# Side-chain replacements in a minibinder against a Streptomyces lectin domain

The target was a ricin-type beta-trefoil lectin domain protein from Streptomyces, possibly a single domain of it, and the binder was a 76-residue minibinder. Nothing was measured at the bench: every structure and every effect was a computed prediction.

Target sequence: MSDGAAAASGPGPSRSARIFVSRATGACLDHSLDQKLRTYACNGLSYQRWTVHRLPDGTHRLRNHATGACLDHGETGLRSVDCSASATQKWTFTTWPDDSVELRSAATAACLDDSVALGLRALPCTRTSRQKWG

Starting design: MRKLLKRIRARRRRTGILRVFDFYKLDDGYELILESEDGNVEIIPLENEKQLRYILSLIDEVLNGPEYEILSVEEN

Structure prediction before any mutation:
């Protein structure tokens, strides 16, 4: 039996825990106090696990399991800092047909991007593997 | 057609890999092309001058940081 049911019901607030693996580099989104926000070889540790909290407005907040800090993009750049209700900590997820996820900042409209040359950044949104997370 | 605005050649200190950062003006925007001597190519399309200025500032910060040695800068 095929699943033809429309996913019409909008998801309410929810939480899930996951890792974010860059489709461009194979590295994981990682935060620690001494190494800061980066991508790093996936290692299964809490520095690479993130609680994704879906907010009432449909955006998401991402809190790091190891540091308790939230992913943030605003005028001072891409960082993980103390969690707050700021729009700079709100991320819109778009899931692509290959099940990868694009993370777009609600505050800046930039996308989370992992570049071989530049490392982890927030850059203008594209549909390239740099901005796809699995 | 596209016009090269700036080319930066830099070497990644840890690996010794040469990378070339080419900024182009297009008919309807800009693009940054990053070519590495190991064959990696990354393209960052930019819609307008505001995005170009942002990327130029970011690249300047990265290439003047500890991970790179700038070898040459060419501007047109």
């Amino acid at each position: 039996m095929s699943d033809g049911a429309a996913a019409a019901s909008g998801p309410g607030p929810s939480r899930s825990a996951r890792i974010f693996v860059s489709r461009a580099t194979g590295a994981c989104l990682d935060h620690s106090l001494d190494q800061k926000l980066r991508t790093y070889a996936c290692n299964g540790l809490s520095y690479q696990r993130w609680t994704v909290h879906r907010l009432p407005d449909g955006t998401h907040r991402l809190r790091n399991h190891a540091t308790g800090a939230c992913l943030d993009h605003g005028e001072t750049g891409l960082r993980s800092v103390d969690c707050s209700a700021s729009a700079t900590q709100k991320w819109t997820f778009t899931t692509w047909p290959d099940d990868s996820v694009e993370l777009r900042s609600a505050a800046t409209a930039a996308c989370l991007d992992d570049s071989v040359a530049l490392g982890l950044r927030a850059l203008p949104c594209t549909r390239t593997s740099r901005q796809k997370w699995g | 057609m596209r016009k090269l605005l700036k080319r930066i050649r830099a070497r990644r200190r840890r690996t010794g890999i040469l990378r070339v950062f080419d900024f182009y003006k297009l008919d309807d925007g800009y693009e940054l092309i990053l070519e590495s001597e190991d064959g990696n190519v990354e393209i960052i399309p930019l819609e307008n001058e505001k995005q170009l200025r942002y990327i130029l500032s970011l690249i300047d910060e990265v290439l003047n940081g500890p991970e790179y040695e700038i070898l040459s800068v060419e501007e047109n």

The starting design sat against the target's stretch from Ser115 to Arg130, mostly loop with a short strand. On binder strand 4, Glu42 hydrogen-bonded to target Ser115 and Val116, the Ile43 backbone bonded to target Arg130, and Pro45 rested on target Thr126. From the binder's helix, Tyr54 reached the backbone of target Ala122 and Leu58 lay against target Arg121. Binder Leu34 and Ile59 met target Leu118, while binder Arg19 and Tyr68 engaged target Ala117.

Each candidate carried one replacement and was compared with the baseline, the best design up to that point.

## 1. I44E

Binder Ile44, on strand 4, grazed target Leu118, Leu123 and Arg130. Its replacement by glutamate was disfavored by the calculation, and isoleucine stayed. The candidate could not be placed reliably on the target. Although an arginine was nearby, putting a charge beside two leucines probably cost more than any pairing could repay.

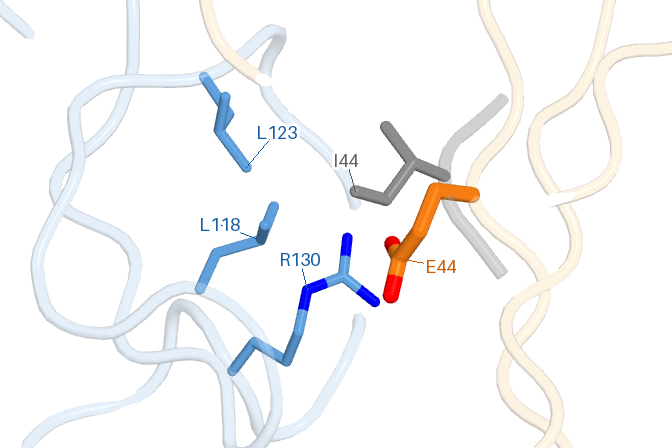
I44E laid onto the baseline pose near target Leu118, Leu123 and Arg130, with the old side chain gray, the new one orange and target residues blue. Only one of the repeated predictions is pictured each time, with dashes for its possible hydrogen bonds; a bond that most other predictions lack is treated as absent in the text.

## 2. L58Y

Tyrosine replaced Leu58, the binder helix residue lying against target Arg121. The calculation disfavored this candidate, leaving the baseline unchanged. No dependable binding arrangement emerged. A long, rigid aromatic side chain may have been too bulky for the space between the helix and the target strand.

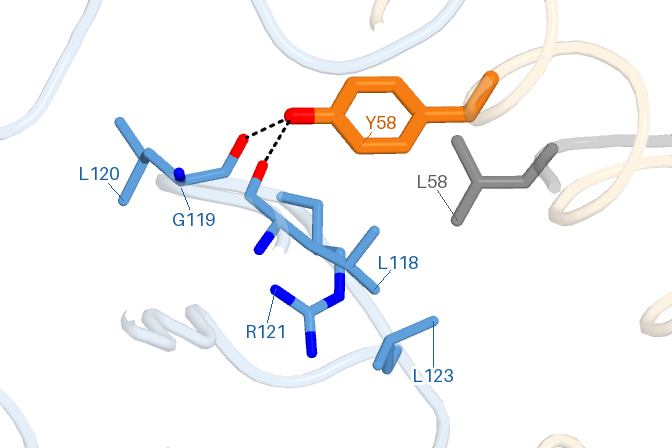
L58Y with target Leu118, Arg121, Leu123 and their neighbors.

## 3. L34F

On binder strand 3, Leu34 pressed against target Leu118 and was changed to phenylalanine. The replacement was disfavored and set aside. The binder's position became uncertain. Both side chains are hydrophobic, so the likelier problem was the size or flat shape of the ring.

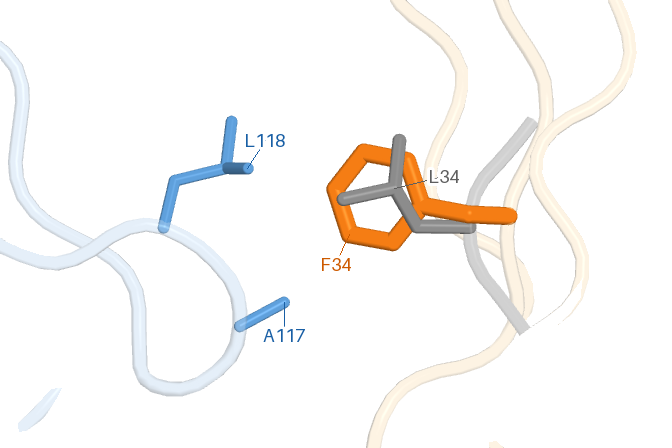
L34F beside target Ala117 and Leu118.

## 4. V62Q

Val62 of the binder helix, in light contact with target Leu118 and Arg121, became glutamine. The calculation favored the baseline over this candidate, so valine remained. With no trustworthy pose to inspect, one plausible reading was that a longer, polar side chain suited the surroundings of the target leucine poorly.

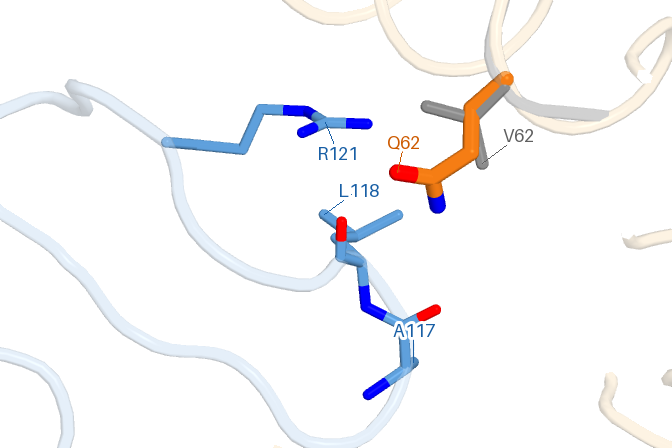
V62Q overlaid on the baseline pose, with target Ala117, Leu118 and Arg121.

## 5. E42W

Binder Glu42 hydrogen-bonded to target Ser115 and the Val116 backbone, and also leaned on target Ser115 and Arg130. Tryptophan in its place was disfavored and was not kept. The prediction settled on no clear pose. A bulky indole cannot accept hydrogen bonds as a carboxylate does, which probably left this target loop without its partner.

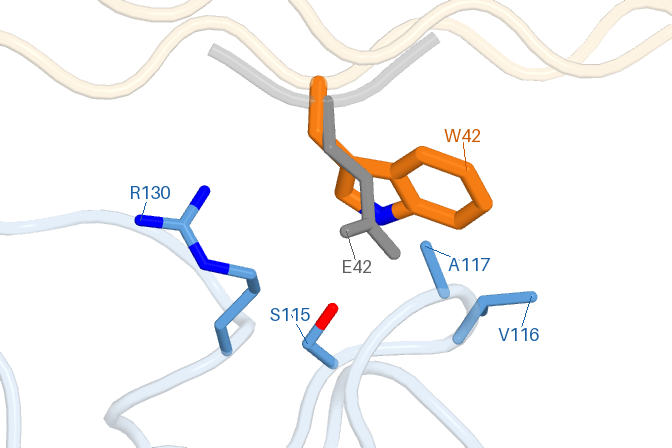
E42W laid onto the baseline pose, among target Ser115, Val116, Ala117 and Arg130.

## 6. L58I

Binder Leu58, resting on target Arg121, was exchanged for its isomer isoleucine. The calculation strongly favored the replacement, and this candidate became the baseline. Ile58 rested on the same arginine, so its contacts did not explain the large gain. Branching closer to the backbone may have given a snugger fit against the target strand.

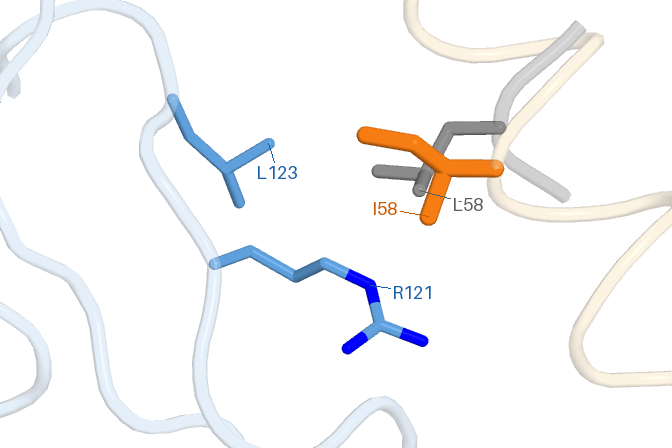
L58I next to target Arg121 and Leu123.

## 7. Y54E

In the new baseline, Tyr54 of the binder helix hydrogen-bonded to target His73 and the Ala122 backbone. Glutamate here was strongly disfavored, and tyrosine was retained. No reliable complex was predicted. Glutamate is shorter and normally cannot donate a hydrogen bond, so it probably could not bridge those target sites as the tyrosine hydroxyl could.

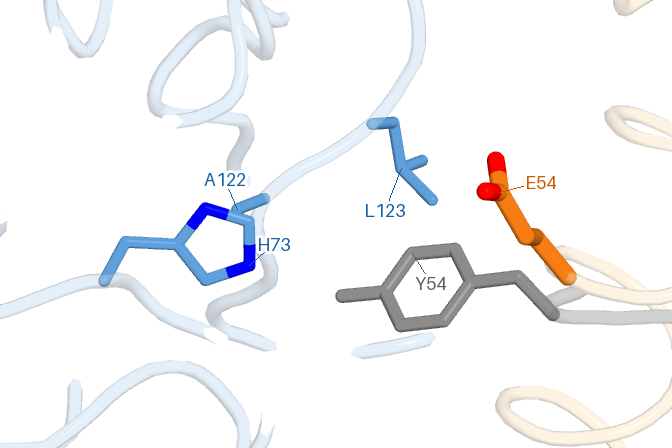
Y54E with target His73, Ala122 and Leu123.

## 8. Y68Q

Glutamine replaced Tyr68 on binder strand 5, which had hydrogen-bonded to the backbone of target Ala117. The calculation disfavored it by a wide margin, and the baseline stood. How the candidate would sit was left unresolved. Glutamine can form hydrogen bonds too, but may have lacked the reach and rigidity of the ring.

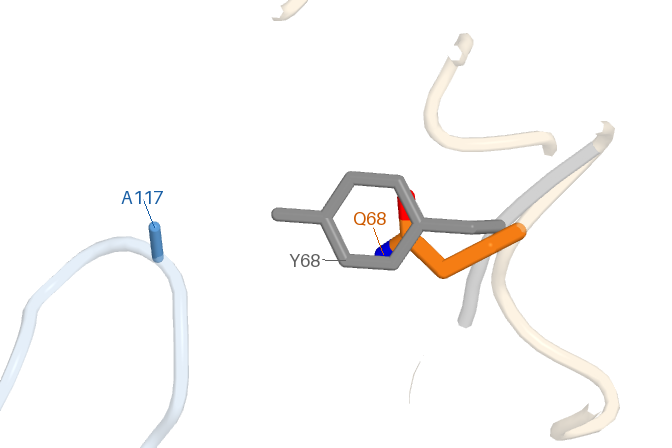
Y68Q superimposed on the baseline pose beside target Ala117.

## 9. Y54V

Binder Tyr54, the link to target His73 and Ala122, was next changed to valine. This candidate was heavily disfavored and was dropped. Val54 made no consistent contact with the target. Together with Y54E, this suggested that the position needed a long side chain with a polar tip, which neither a short acid nor a small hydrophobic group could imitate.

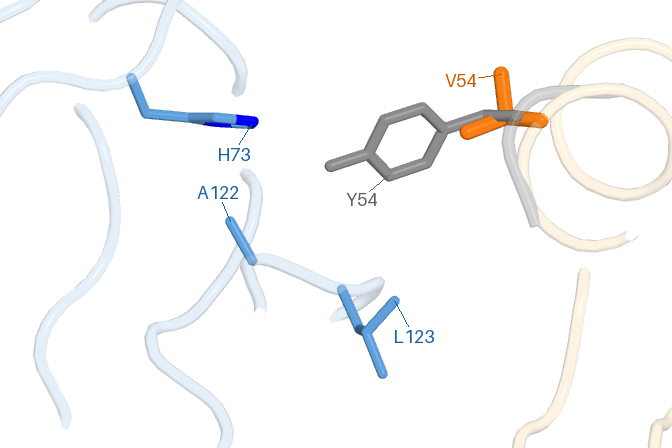
Y54V shown with target His73, Ala122 and Leu123.

## 10. I58V

Binder Ile58, packed against target Arg121, was shortened to valine. The calculation disfavored the trim, so isoleucine stayed. Val58 still touched the arginine, and the contacts alone did not account for the difference. Valine shares isoleucine's branching but has one carbon fewer, suggesting that volume mattered as well as shape.

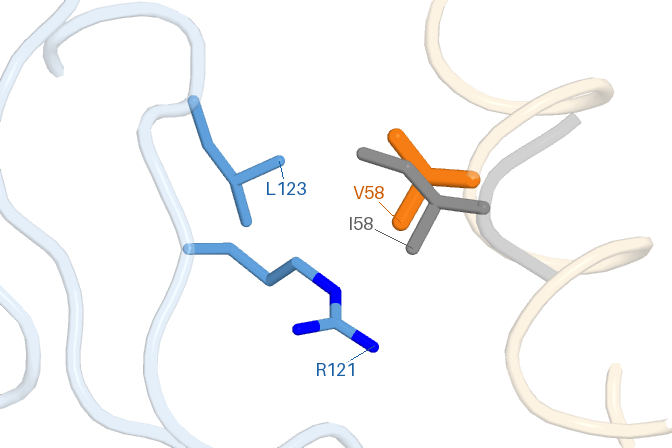
I58V near target Arg121 and Leu123.

## 11. E42Q

Binder Glu42 still bonded to target Ser115 and the Val116 backbone, and now packed against both residues and target Arg130. Swapping it for glutamine was strongly disfavored, and the baseline was kept. The candidate had no well-defined pose. Because the two side chains are nearly the same size, the result pointed to the negative charge or the paired acceptor oxygens as the important feature.

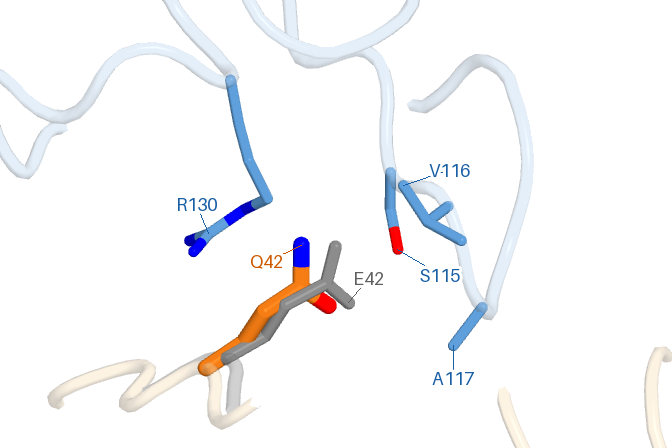
E42Q overlaid on the baseline pose, with target Ser115, Val116, Ala117 and Arg130.

## 12. E42H

Histidine then took the place of binder Glu42 among target Ser115, Val116 and Arg130. The calculation strongly favored keeping glutamate. Again the binder could not be positioned with confidence. Histidine can accept a hydrogen bond, but its mostly neutral ring presumably could not serve several donors at once or complement the arginine's charge.

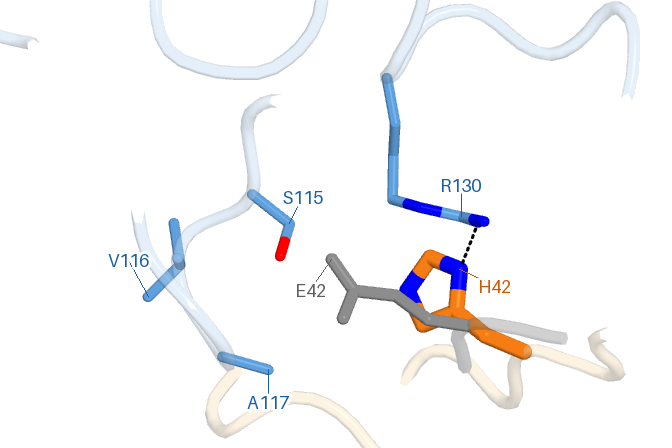
E42H among target Ser115, Val116, Ala117 and Arg130.

## 13. I44W

Binder Ile44, which only brushed target Leu118, Leu123 and Arg130, was enlarged to tryptophan. The replacement was disfavored and was not carried forward. Trp44 packed against all of those residues and target Ser115, but contacts disappeared elsewhere. Binder Leu34 no longer met target Leu118, and the hydrogen bonds from binder Ile43 to target Arg130 and from binder Tyr54 to target Ala122 were lost. The ring seemed to gain its own contacts by displacing the rest of the interface.

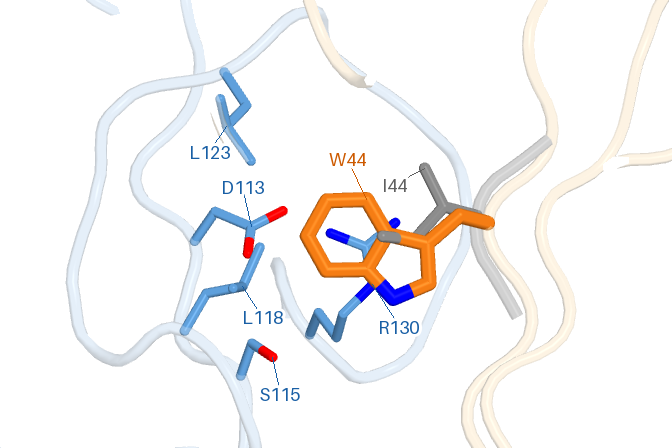
I44W with the old binder laid onto the new pose, near target Ser115, Leu118, Leu123 and Arg130.

## 14. L34I

Isoleucine replaced binder Leu34, the strand 3 neighbor of target Leu118. This candidate was favored by a wide margin and became the baseline, now holding both L34I and L58I. Ile34 kept the contact with target Leu118 and added target Ala117. Its shape probably fitted this loop without the bulk of phenylalanine, and beta-branched residues also tend to suit strands.

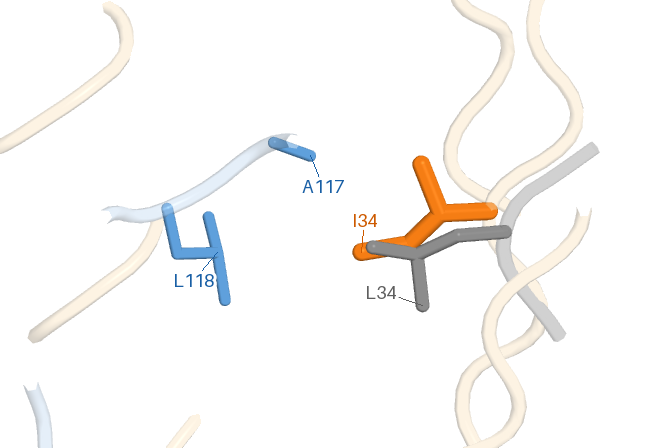
L34I alongside target Ala117 and Leu118.

## 15. I55V

Ile55 on the binder helix made only glancing contact with target Leu118 and Leu123, and was changed to valine. The calculation favored the replacement, which joined the baseline. Val55 lightly touched target Leu123 and Pro124. Such faint contacts offered no clear explanation, though a smaller side chain may have let its neighbors settle closer.

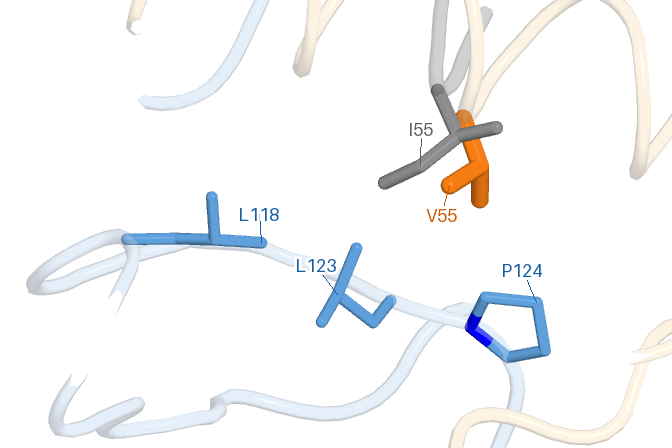
I55V with target Leu118, Leu123 and Pro124.

## 16. I58E

Binder Ile58, still against target Arg121, became glutamate. The candidate was disfavored by the calculation, and isoleucine was retained. Glu58 formed a salt bridge with target Arg121 and packed against target Leu123. Binder Glu61 also paired with that arginine, binder Val62 pressed on it, and binder Tyr54 met target Leu123, while binder Glu42 lost its packing against target Arg130. That loss, or the cost of stripping water from a new charge, may have outweighed the added contacts.

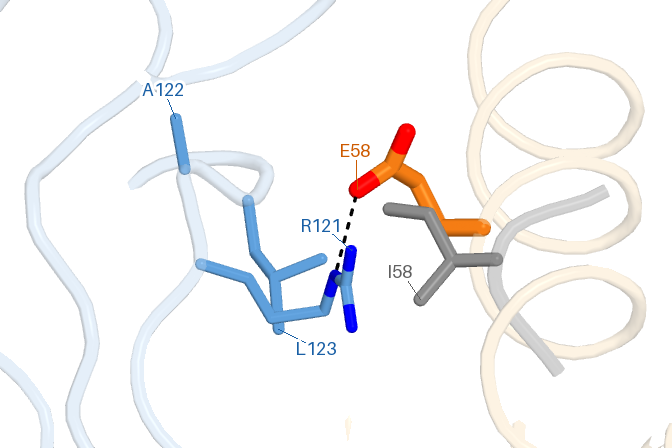
I58E beside target Arg121, Ala122 and Leu123.

## 17. Q51E

Gln51 of the binder helix rested on target Pro124 and was replaced by glutamate. The calculation was essentially indifferent, so the baseline kept glutamine. Glu51 rested on the same proline, suggesting that this contact depended little on charge.

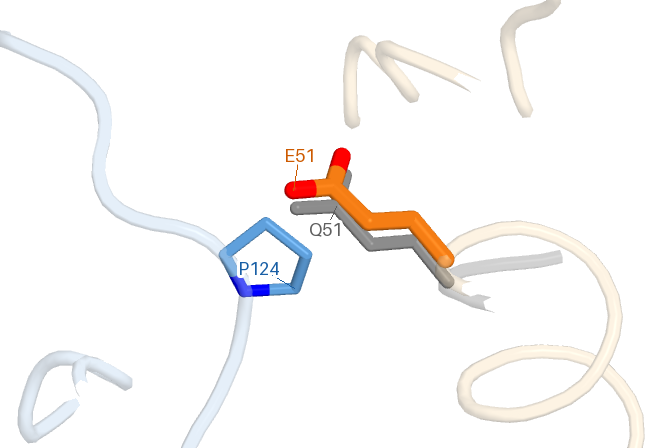
Q51E next to target Pro124.

## The final design

The best design overall was candidate 15, combining L34I, I55V and L58I. The calculation strongly favored it over the start, and its interface was predicted with confidence.

Final design: MRKLLKRIRARRRRTGILRVFDFYKLDDGYELIIESEDGNVEIIPLENEKQLRYVLSIIDEVLNGPEYEILSVEEN

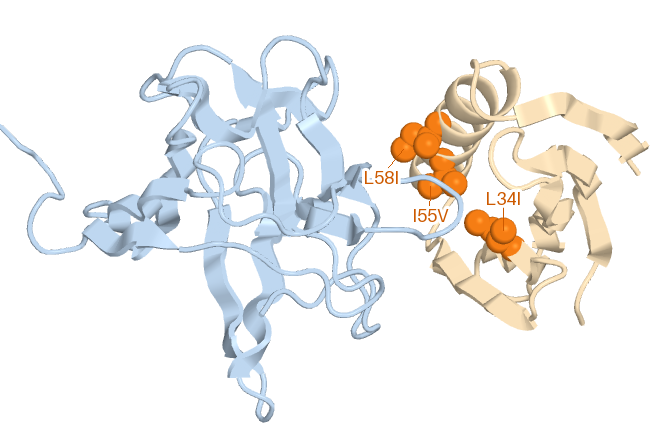
The whole final complex, with the target pale blue, the binder pale orange and the side chains changed by L34I, I55V and L58I as orange spheres.

## What this target wants from a binder

The predictions favored specific polar anchors on the binder: glutamate at 42 for the target's Ser115 to Ala117 loop, tyrosine at 54 for target His73 and Ala122, and tyrosine at 68 for the backbone of target Ala117. Every replacement tried at these positions was disfavored, even glutamine for glutamate.

Between the anchors, they favored compact, branched hydrophobic side chains: binder Ile34 against target Ala117 and Leu118, binder Ile58 against target Arg121, and the smaller Val55 near target Leu123 and Pro124. Binder Ile44 and Val62 were preferred to the alternatives tried, while position 51 accepted glutamine or glutamate.

The predictions argued against aromatic bulk at binder positions 34, 44 and 58, negative charge at 44 and 58, glutamine at 62, and shortening Ile58 to valine. Extra contacts, even salt bridges, did not improve predicted binding in the candidates that gave up existing ones.